# Design review of a minibinder against a cyclophilin-like protein

The target was a cyclophilin-like domain-containing protein from Bacillota, and the sequence used may represent just one domain of it.

Target sequence: MAYQGWTEPIEQVGATDESKNENSHAVDGRIKLTFNNEEVIVKMDDNPTSRDFIRLLPLTLTLEDYAGTEKINYLEKRLSTVDAPSGIDPSVEDFTYYSPWGNMAIFYKDFHYSNGLIKLGKIESGIEKLANMTGIFTVKIEKMD

Its binding site spanned strands and loops. The strands supplied Thr62, Glu64, Tyr66, Ile72 and Asn103, while the loops supplied the stretch from Asn73 to Glu76, along with Arg78, Pro100, Trp101 and Ile136. The surface therefore mixed aromatic rings with charges of both signs.

Starting binder, 64 residues long: MTLRERLEEIARTARSWGELFDRGSDAIEEYADENGIDDEAEEEALYDYARAIFRERARELARQ

Backbone model:
């Protein structure tokens, strides 16, 4: 179950805490990956791990291909694993965090069940643009808007 | 060969980020099996230890 971090119709909250709310949530639960003049949008789930990730944005990472199934890179900070399942069986387009090594993993092919794998969101479109990148490449990750 | 020595050798010789992870995971899992380590917190500490040893090499490989 993913919650869209959206509160606008109920309340723009003209309150002094708007900046803090913006730091912990992405508009409509979406973030943007930019690389090689391409863009990919990820619909984020709402869980303790994904919220920690969003608080690190904007973020610049280098990614490289791993196992012919995913793009990975190391995060310097560990994310919370509170309430996370023991693992998942990832699907194509899953945007994930692998807690044992503390790395991001973005799947462009199916992979087997992995303990410690936590789904943060799913790519809405454009996975082929990411999958077709070769070698090591730089991705800028930022909240939408 | 101790776990530390094995991890340091992996850090010196790995040619990609994926190689660090694959060989590092094998080393940790084999060590955990040999020493009867089943506790999740203890295994996490082994991964933290390996991350610390791998840190500089991982950064070098990320800049390739």
């Amino acid at each position: 179950m993913a919650y869209q971090g959206w509160t606008e119709p109920i309340e723009q909250v003209g309150a002094t805490d708007e900046s803090k709310n913006e730091n912990s949530h992405a508009v409509d639960g979406r973030i943007k990956l930019t690389f090689n003049n391409e863009e990919v949008i990820v619909k984020m789930d709402d869980n303790p791990t994904s919220r920690d990730f969003i608080r690190l944005l904007p973020l610049t990472l280098t990614l490289e291909d791993y196992a012919g199934t995913e793009k990975i890179n190391y995060l310097e900070k560990r994310l919370s694993t509170v309430d996370a399942p023991s693992g998942i069986d990832p699907s194509v387009e899953d945007f994930t965090y692998y807690s044992p090594w503390g790395n991001m993993a973005i799947f462009y092919k199916d992979f087997h069940y992995s303990n410690g794998l936590i789904k943060l969101g799913k790519i809405e479109s454009g996975i082929e643009k990411l999958a077709n990148m070769t070698g090591i490449f730089t991705v800028k990750i930022e909240k939408m808007d | 060969m101790t776990l530390r020595e094995r991890l340091e050798e992996i850090a010196r010789t790995a040619r990609s980020w994926g190689e660090l992870f694959d060989r590092g995971s094998d080393a940790i899992e084999e060590y955990a099996d040999e020493n009867g380590i089943d506790d999740e917190a203890e295994e996490e500490a082994l991964y933290d230890y390996a991350r610390a040893i791998f840190r500089e090499r991982a950064r070098e490989l990320a800049r390739q």

The binder met this site with its second helix, through residues from Trp17 to Ile28, and with its third, mainly through residues from Tyr47 to Arg59. Each mutant carried one script-chosen edit to the best design so far and was compared with that design. All structures and binding effects described here were predicted by computation, and none was measured in an experiment.

Mutant 1. Changing aspartate 22 to leucine, in the binder's second helix, was predicted to be deleterious. The aspartate had rested against target Tyr66 and hydrogen-bonded to it, whereas the mutant could not be placed reliably on the target. Leucine's side chain cannot form that bond, which may explain the loss.

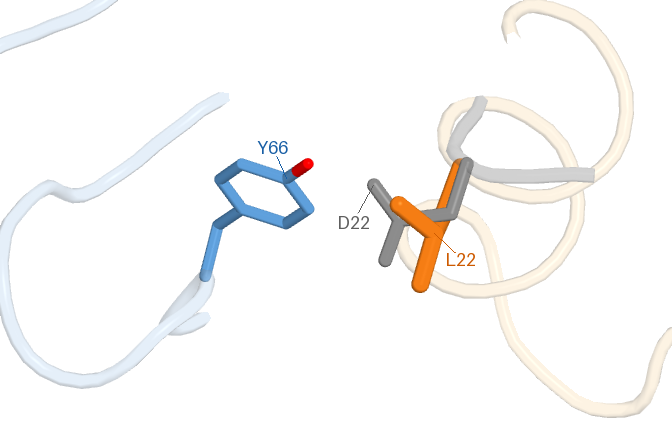
Aspartate 22 to leucine beside target Tyr66, with the old side chain in gray, the new one in orange and target residues in blue. Only one of the repeated predictions is pictured each time, with dashes for its possible hydrogen bonds; the description keeps to bonds found in a majority of the models.

Mutant 2. Editing the same binder residue, aspartate 22, to proline gave a poorer predicted binder. No dependable model of the complex emerged. Like leucine, proline gives up the hydrogen bond to target Tyr66, and it may also have strained the helix.

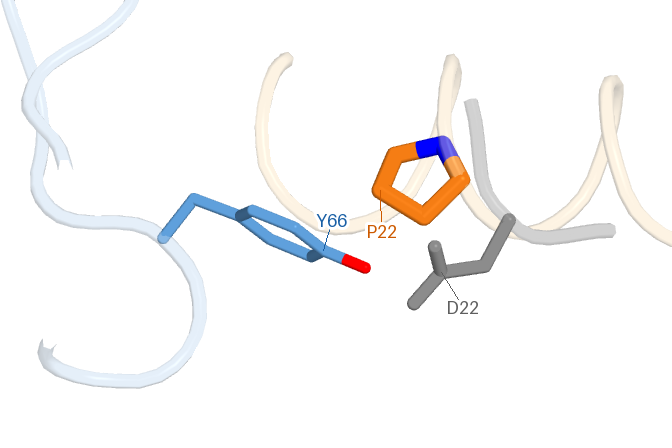
Aspartate 22 to proline, shown with target Tyr66.

Mutant 3. Alanine 62 to glycine, near the end of the binder's third helix, was predicted to be neutral. The alanine only grazed target Thr62, and the glycine made similarly faint contact with Thr62 and Ile136. Little changed at the interface, and the edit was not kept.

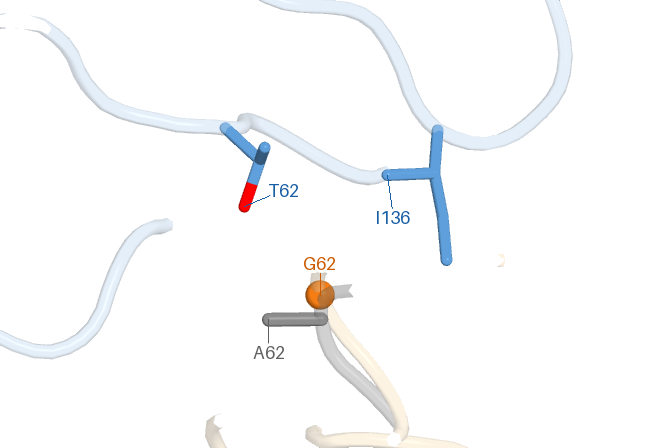
Alanine 62 to glycine, with target Thr62 and Ile136.

Mutant 4. With the edit of aspartate 48 to glutamine in its third helix, the binder underperformed in silico. The aspartate had formed a salt bridge with target Arg78, and the mutant's position on the target was uncertain. Glutamine is polar but uncharged, so the negative charge probably mattered here.

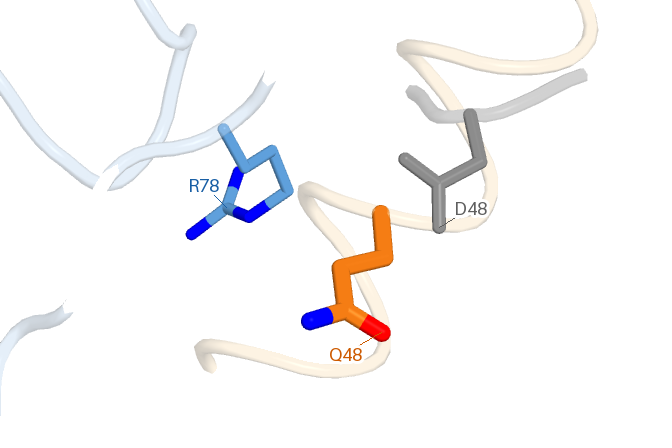
Aspartate 48 to glutamine, shown with target Arg78.

Mutant 5. Glutamate 44 to lysine, also in the third helix, was predicted to be beneficial and was carried forward. The glutamate had scarcely reached target Arg78, and the lysine put a positive charge near it, which would ordinarily be unfavorable. The local contacts thus did not explain the gain. Elsewhere, binder Arg51 acquired a hydrogen bond to the backbone of target Glu76, so the benefit may have been indirect.

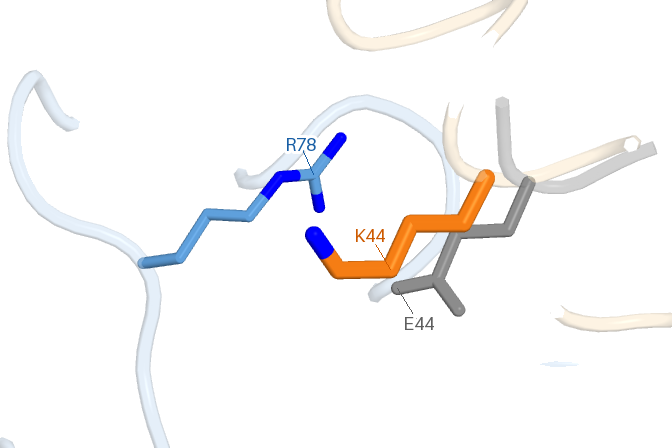
Glutamate 44 to lysine near target Arg78.

Mutant 6. Changing phenylalanine 21 to tyrosine in the second helix produced a poorer predicted binder. In the best design so far, the phenylalanine lay against target Tyr66, Tyr98 and Trp101, but the mutant had no well-defined placement. The added hydroxyl may have been hard to accommodate among these rings, because it adds length and needs a polar partner when buried.

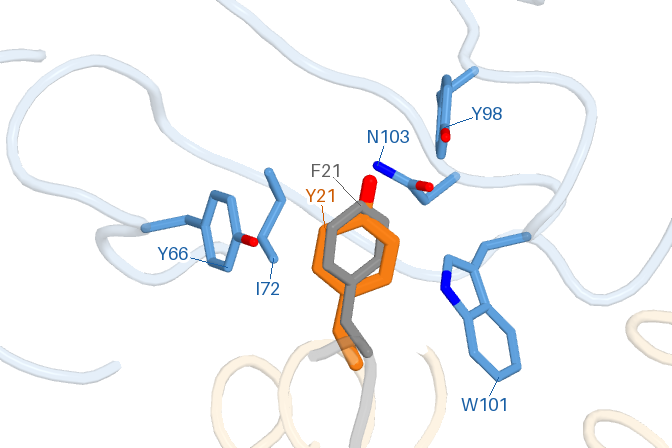
Phenylalanine 21 to tyrosine, with target Tyr66, Ile72, Tyr98, Trp101 and Asn103.

Mutant 7. On editing arginine 51 to valine in the binder's third helix, the modelled interface deteriorated. Despite sharing a charge with target Arg78, the arginine had packed against it, Tyr74 and Trp101, while hydrogen-bonding to the target backbone at Leu75, Glu76 and Trp101. Valine kept only the packing with Trp101, and binder Trp17 also lost its backbone hydrogen bond to target Glu64. A short, nonpolar side chain apparently could not replace arginine's reach into the loops.

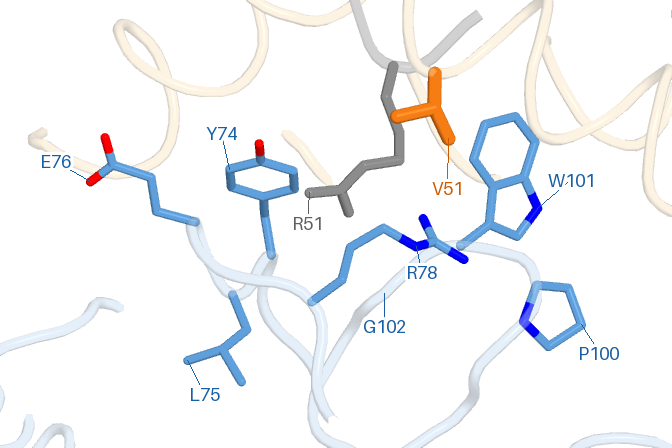
Arginine 51 to valine, with target residues including Tyr74, Leu75, Glu76, Arg78 and Trp101.

Mutant 8. Tryptophan 17 to lysine, at the start of the binder's second helix, was predicted to be deleterious. The tryptophan had covered target Ile72, Asn73 and Tyr74 and made a backbone hydrogen bond to Glu64. The lysine mutant yielded no trustworthy complex, plausibly because a slender, charged chain is a poor substitute for a broad ring.

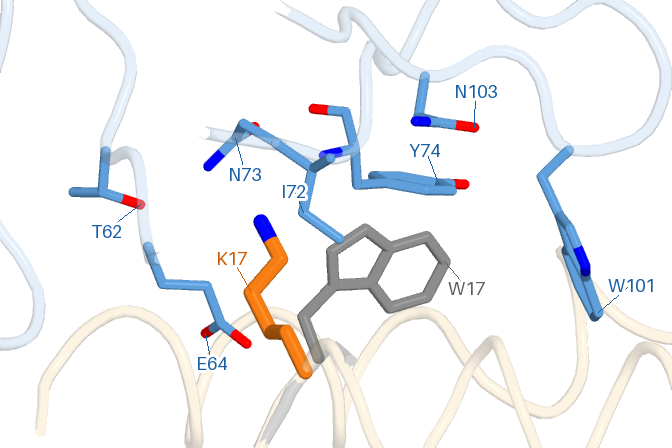
Tryptophan 17 to lysine, overlaid on the earlier design's pose, with target residues including Glu64, Ile72, Asn73 and Tyr74.

Mutant 9. Changing phenylalanine 21 to isoleucine gave a far better predicted binder, which became the best design so far. The isoleucine stayed against target Tyr66 and Trp101 but dropped the phenylalanine's contact with Tyr98, so the contacts alone did not account for the gain. Taken with the tyrosine result, it suggested that a compact, nonpolar side chain fitted between the target's rings more easily than another ring did.

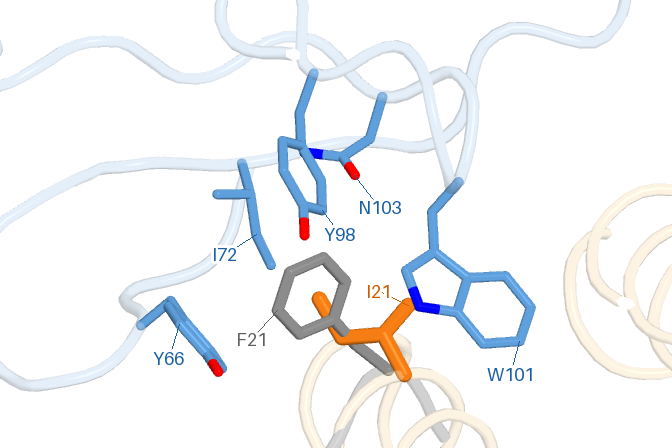
Phenylalanine 21 to isoleucine, with target Tyr66, Ile72, Tyr98, Trp101 and Asn103.

Mutant 10. Alanine 62 to glycine, now in a binder carrying Lys44 and Ile21, underperformed in silico. Both residues merely brushed target Thr62, leaving the decline unexplained by contacts. Glycine tends to loosen helices, but the same edit had been neutral earlier, so any such cost seemed to depend on the rest of the design.

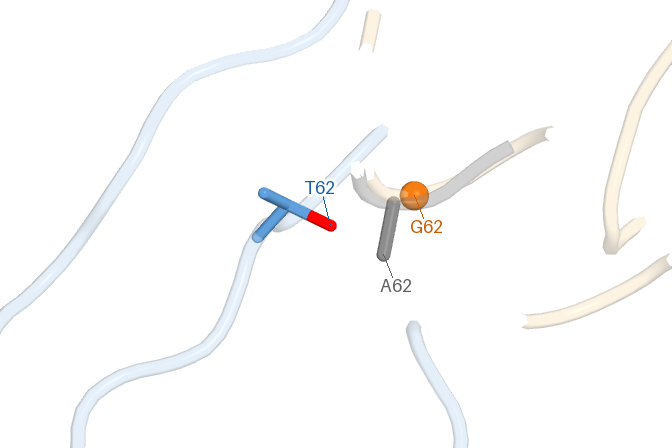
Alanine 62 to glycine beside target Thr62.

Mutant 11. The edit of arginine 59 to alanine, in the binder's third helix, was predicted to be strongly deleterious. The salt bridge to target Glu76 disappeared, and alanine made no consistent contact in its place. That charge pair probably anchored this end of the helix.

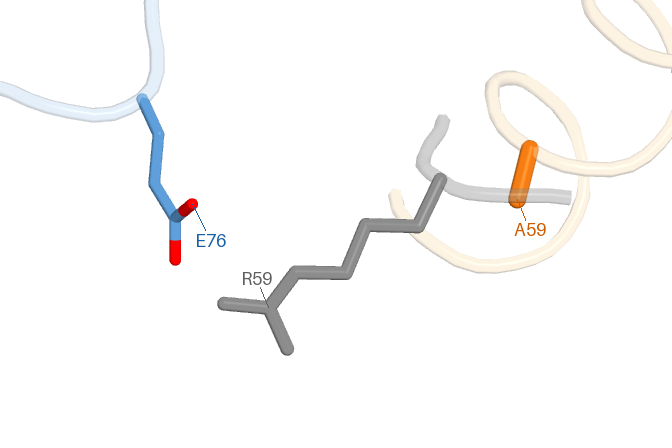
Arginine 59 to alanine, shown with target Glu76.

Mutant 12. Glycine 18 to arginine, in the second helix, made a much poorer predicted binder. The glycine's backbone had hydrogen-bonded to target Glu64, and the mutant could not be positioned with confidence. Having no side chain likely let glycine approach the target's strand more closely than a bulky arginine could.

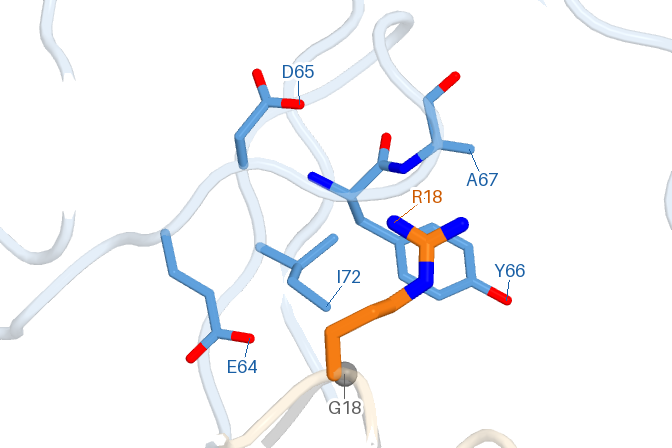
Glycine 18 to arginine, overlaid on the earlier design's pose, with target Glu64, Asp65, Tyr66, Ala67 and Ile72.

Mutant 13. After the edit of arginine 51 to lysine, the binder underperformed by a wide margin in silico. The arginine had bonded to the target backbone at Leu75, Glu76 and Trp101 and leaned on Arg78 and Trp101. With lysine, the arrangement of the complex was unresolved. Positive charge alone was apparently insufficient, perhaps because arginine's flat guanidinium group can both stack and donate hydrogen bonds across a wider span.

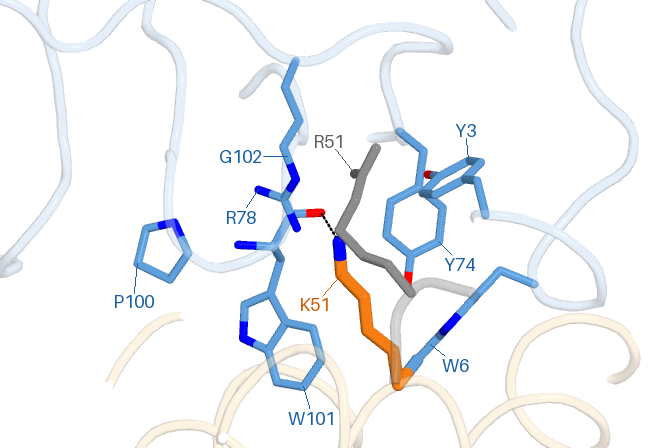
Arginine 51 to lysine, with target residues including Tyr74, Arg78, Pro100 and Trp101.

Mutant 14. When the binder's alanine 62 was changed to leucine, the modelled interface deteriorated sharply. In place of a glancing contact with target Thr62, leucine packed against Glu64 and Ile136. However, binder Trp17 lost its packing with target Asn73 and Trp101, and binder Gly18 lost its backbone hydrogen bond to target Glu64. The new contacts seemed to come at the expense of the second helix's fit.

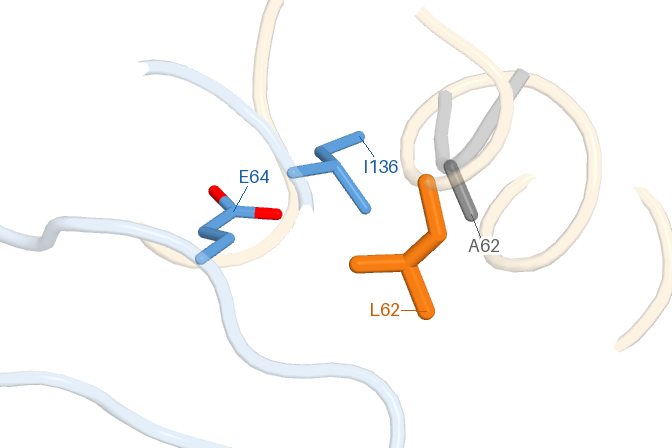
Alanine 62 to leucine, with the old binder overlaid on the new pose beside target Glu64 and Ile136.

Mutant 15. Tyrosine 47 to arginine, in the binder's third helix, was predicted to be highly deleterious. The tyrosine ring had lain against target Pro100 and Trp101, and no reliable placement was found for the mutant. Arginine probably matched that nonpolar patch poorly, and its charge may have been unwelcome near target Arg78.

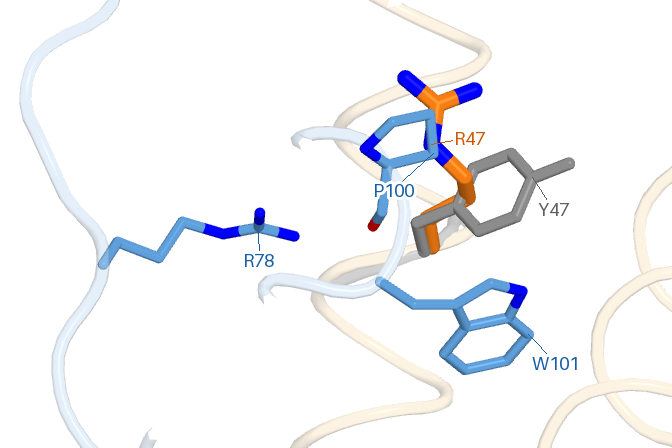
Tyrosine 47 to arginine, overlaid on the earlier design's pose, with target Arg78, Pro100 and Trp101.

Mutant 16. Editing arginine 59 to asparagine left a far poorer predicted binder. Its complex was too uncertain for contacts to be read. Asparagine has neither the length nor the charge for the salt bridge to target Glu76, so this result, like the alanine one, pointed to the importance of that pair.

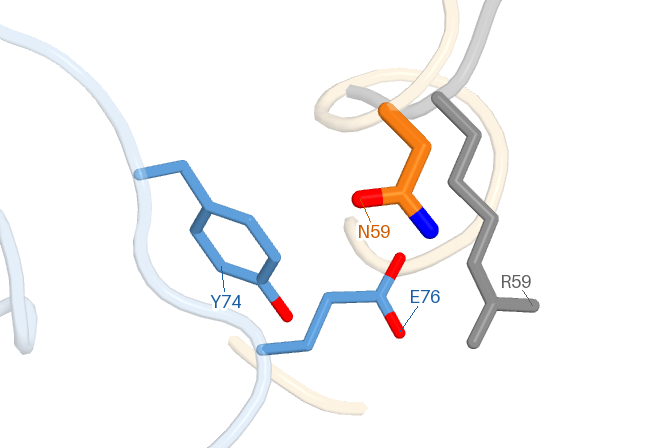
Arginine 59 to asparagine, overlaid on the earlier design's pose, with target Tyr74 and Glu76.

Mutant 17. With the edit of binder tyrosine 47 to phenylalanine, the modelled interface improved greatly, and the edit was kept. The ring still rested on target Pro100 and Trp101. Farther away, binder Ser16 gained a hydrogen bond to target Glu64, and binder Trp17 gained one to the backbone of target Asn73. Together with the arginine result, this suggested that the patch preferred a wholly nonpolar ring, which may have let the whole binder settle better.

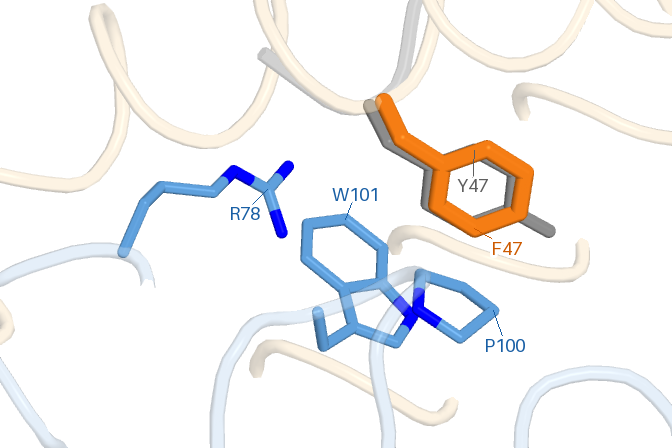
Tyrosine 47 to phenylalanine, with target Arg78, Pro100 and Trp101.

Mutant 18. Changing the binder's alanine 62 to tyrosine was predicted to be neutral and was not carried forward. Where alanine had skimmed target Thr62, tyrosine packed against Thr62, Asn73 and Ile136 and hydrogen-bonded to Glu64. Binder Trp17 gained a hydrogen bond to target Asn103, and binder Arg51 gained packing with target Arg78, but binder Ser16 and Trp17 lost their hydrogen bonds to target Glu64. Like leucine, tyrosine seemed to compete with the second helix for Glu64, although here the gains may have offset the losses.

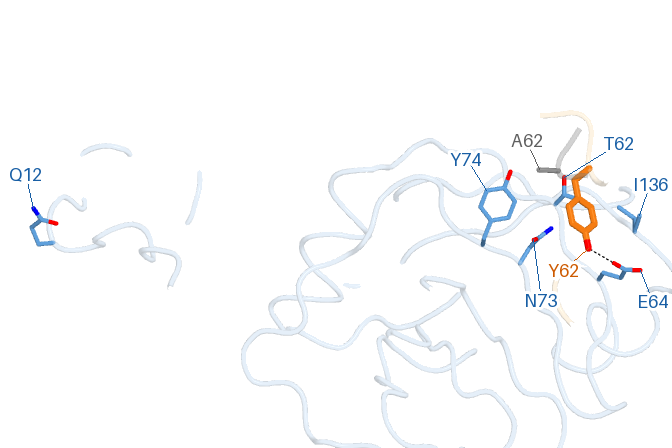
Alanine 62 to tyrosine, with target residues including Thr62, Glu64, Asn73 and Ile136.

Mutant 19. Alanine 58 to glycine, in the binder's third helix, underperformed in silico. The alanine had sat against target Tyr74, which glycine hardly reached. Binder Lys44 was also no longer close to the like charge of target Arg78, but any relief was probably outweighed by the lost methyl contact or a more flexible helix.

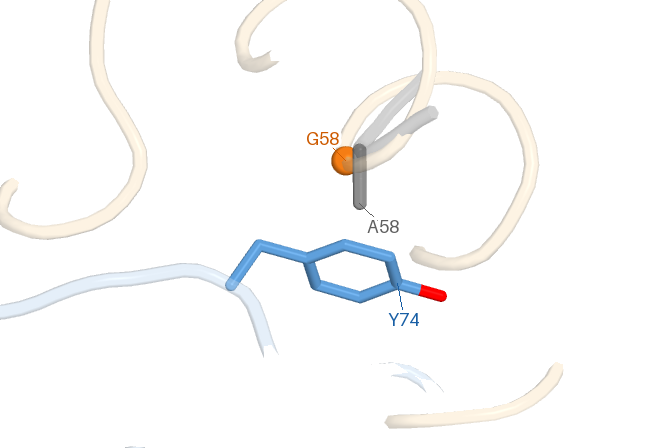
Alanine 58 to glycine beside target Tyr74.

The best design overall was mutant 17, which combined glutamate 44 to lysine, phenylalanine 21 to isoleucine and tyrosine 47 to phenylalanine. It was a far better predicted binder than the starting design, and its interface was modelled with confidence.

Final sequence: MTLRERLEEIARTARSWGELIDRGSDAIEEYADENGIDDEAEEKALFDYARAIFRERARELARQ

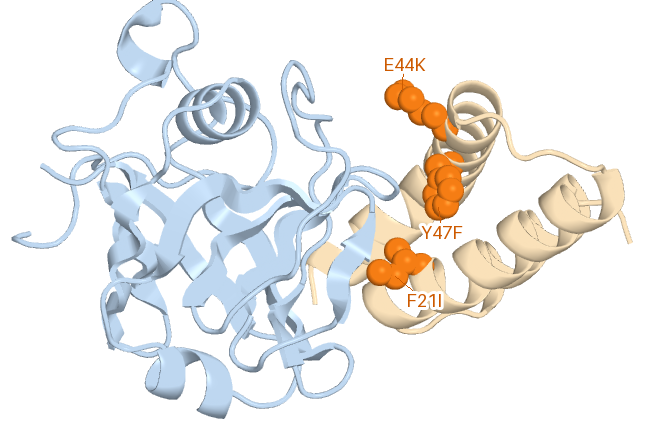
The whole final complex, with the target in pale blue, the binder in pale orange and the side chains that differ from the start as orange spheres.

The predictions favored a binder that surrounded target Trp101 with mostly nonpolar side chains, notably a compact isoleucine at position 21 and a phenylalanine at 47. Binder Ser25, Ile28, Ala50 and Phe54 also contacted that tryptophan but were not varied. Around target Tyr74, the models preferred the binder's broad Trp17 ring and Ala58 methyl group, and beside target Glu64 they preferred the small Gly18.

The favored polar anchors on the binder were Arg51 for the target's loop backbone, Arg59 for target Glu76, Asp48 for target Arg78 and Asp22 for target Tyr66. Lysine was favored over glutamate at binder position 44, for unclear reasons. The predictions argued against replacing those anchors, even with lysine at 51, and against hydroxyl-bearing rings at 21 and 47 or positive side chains at 17, 18 and 47. Nothing tried at binder position 62 surpassed alanine, since larger side chains there added contacts of their own while others were lost around target Glu64.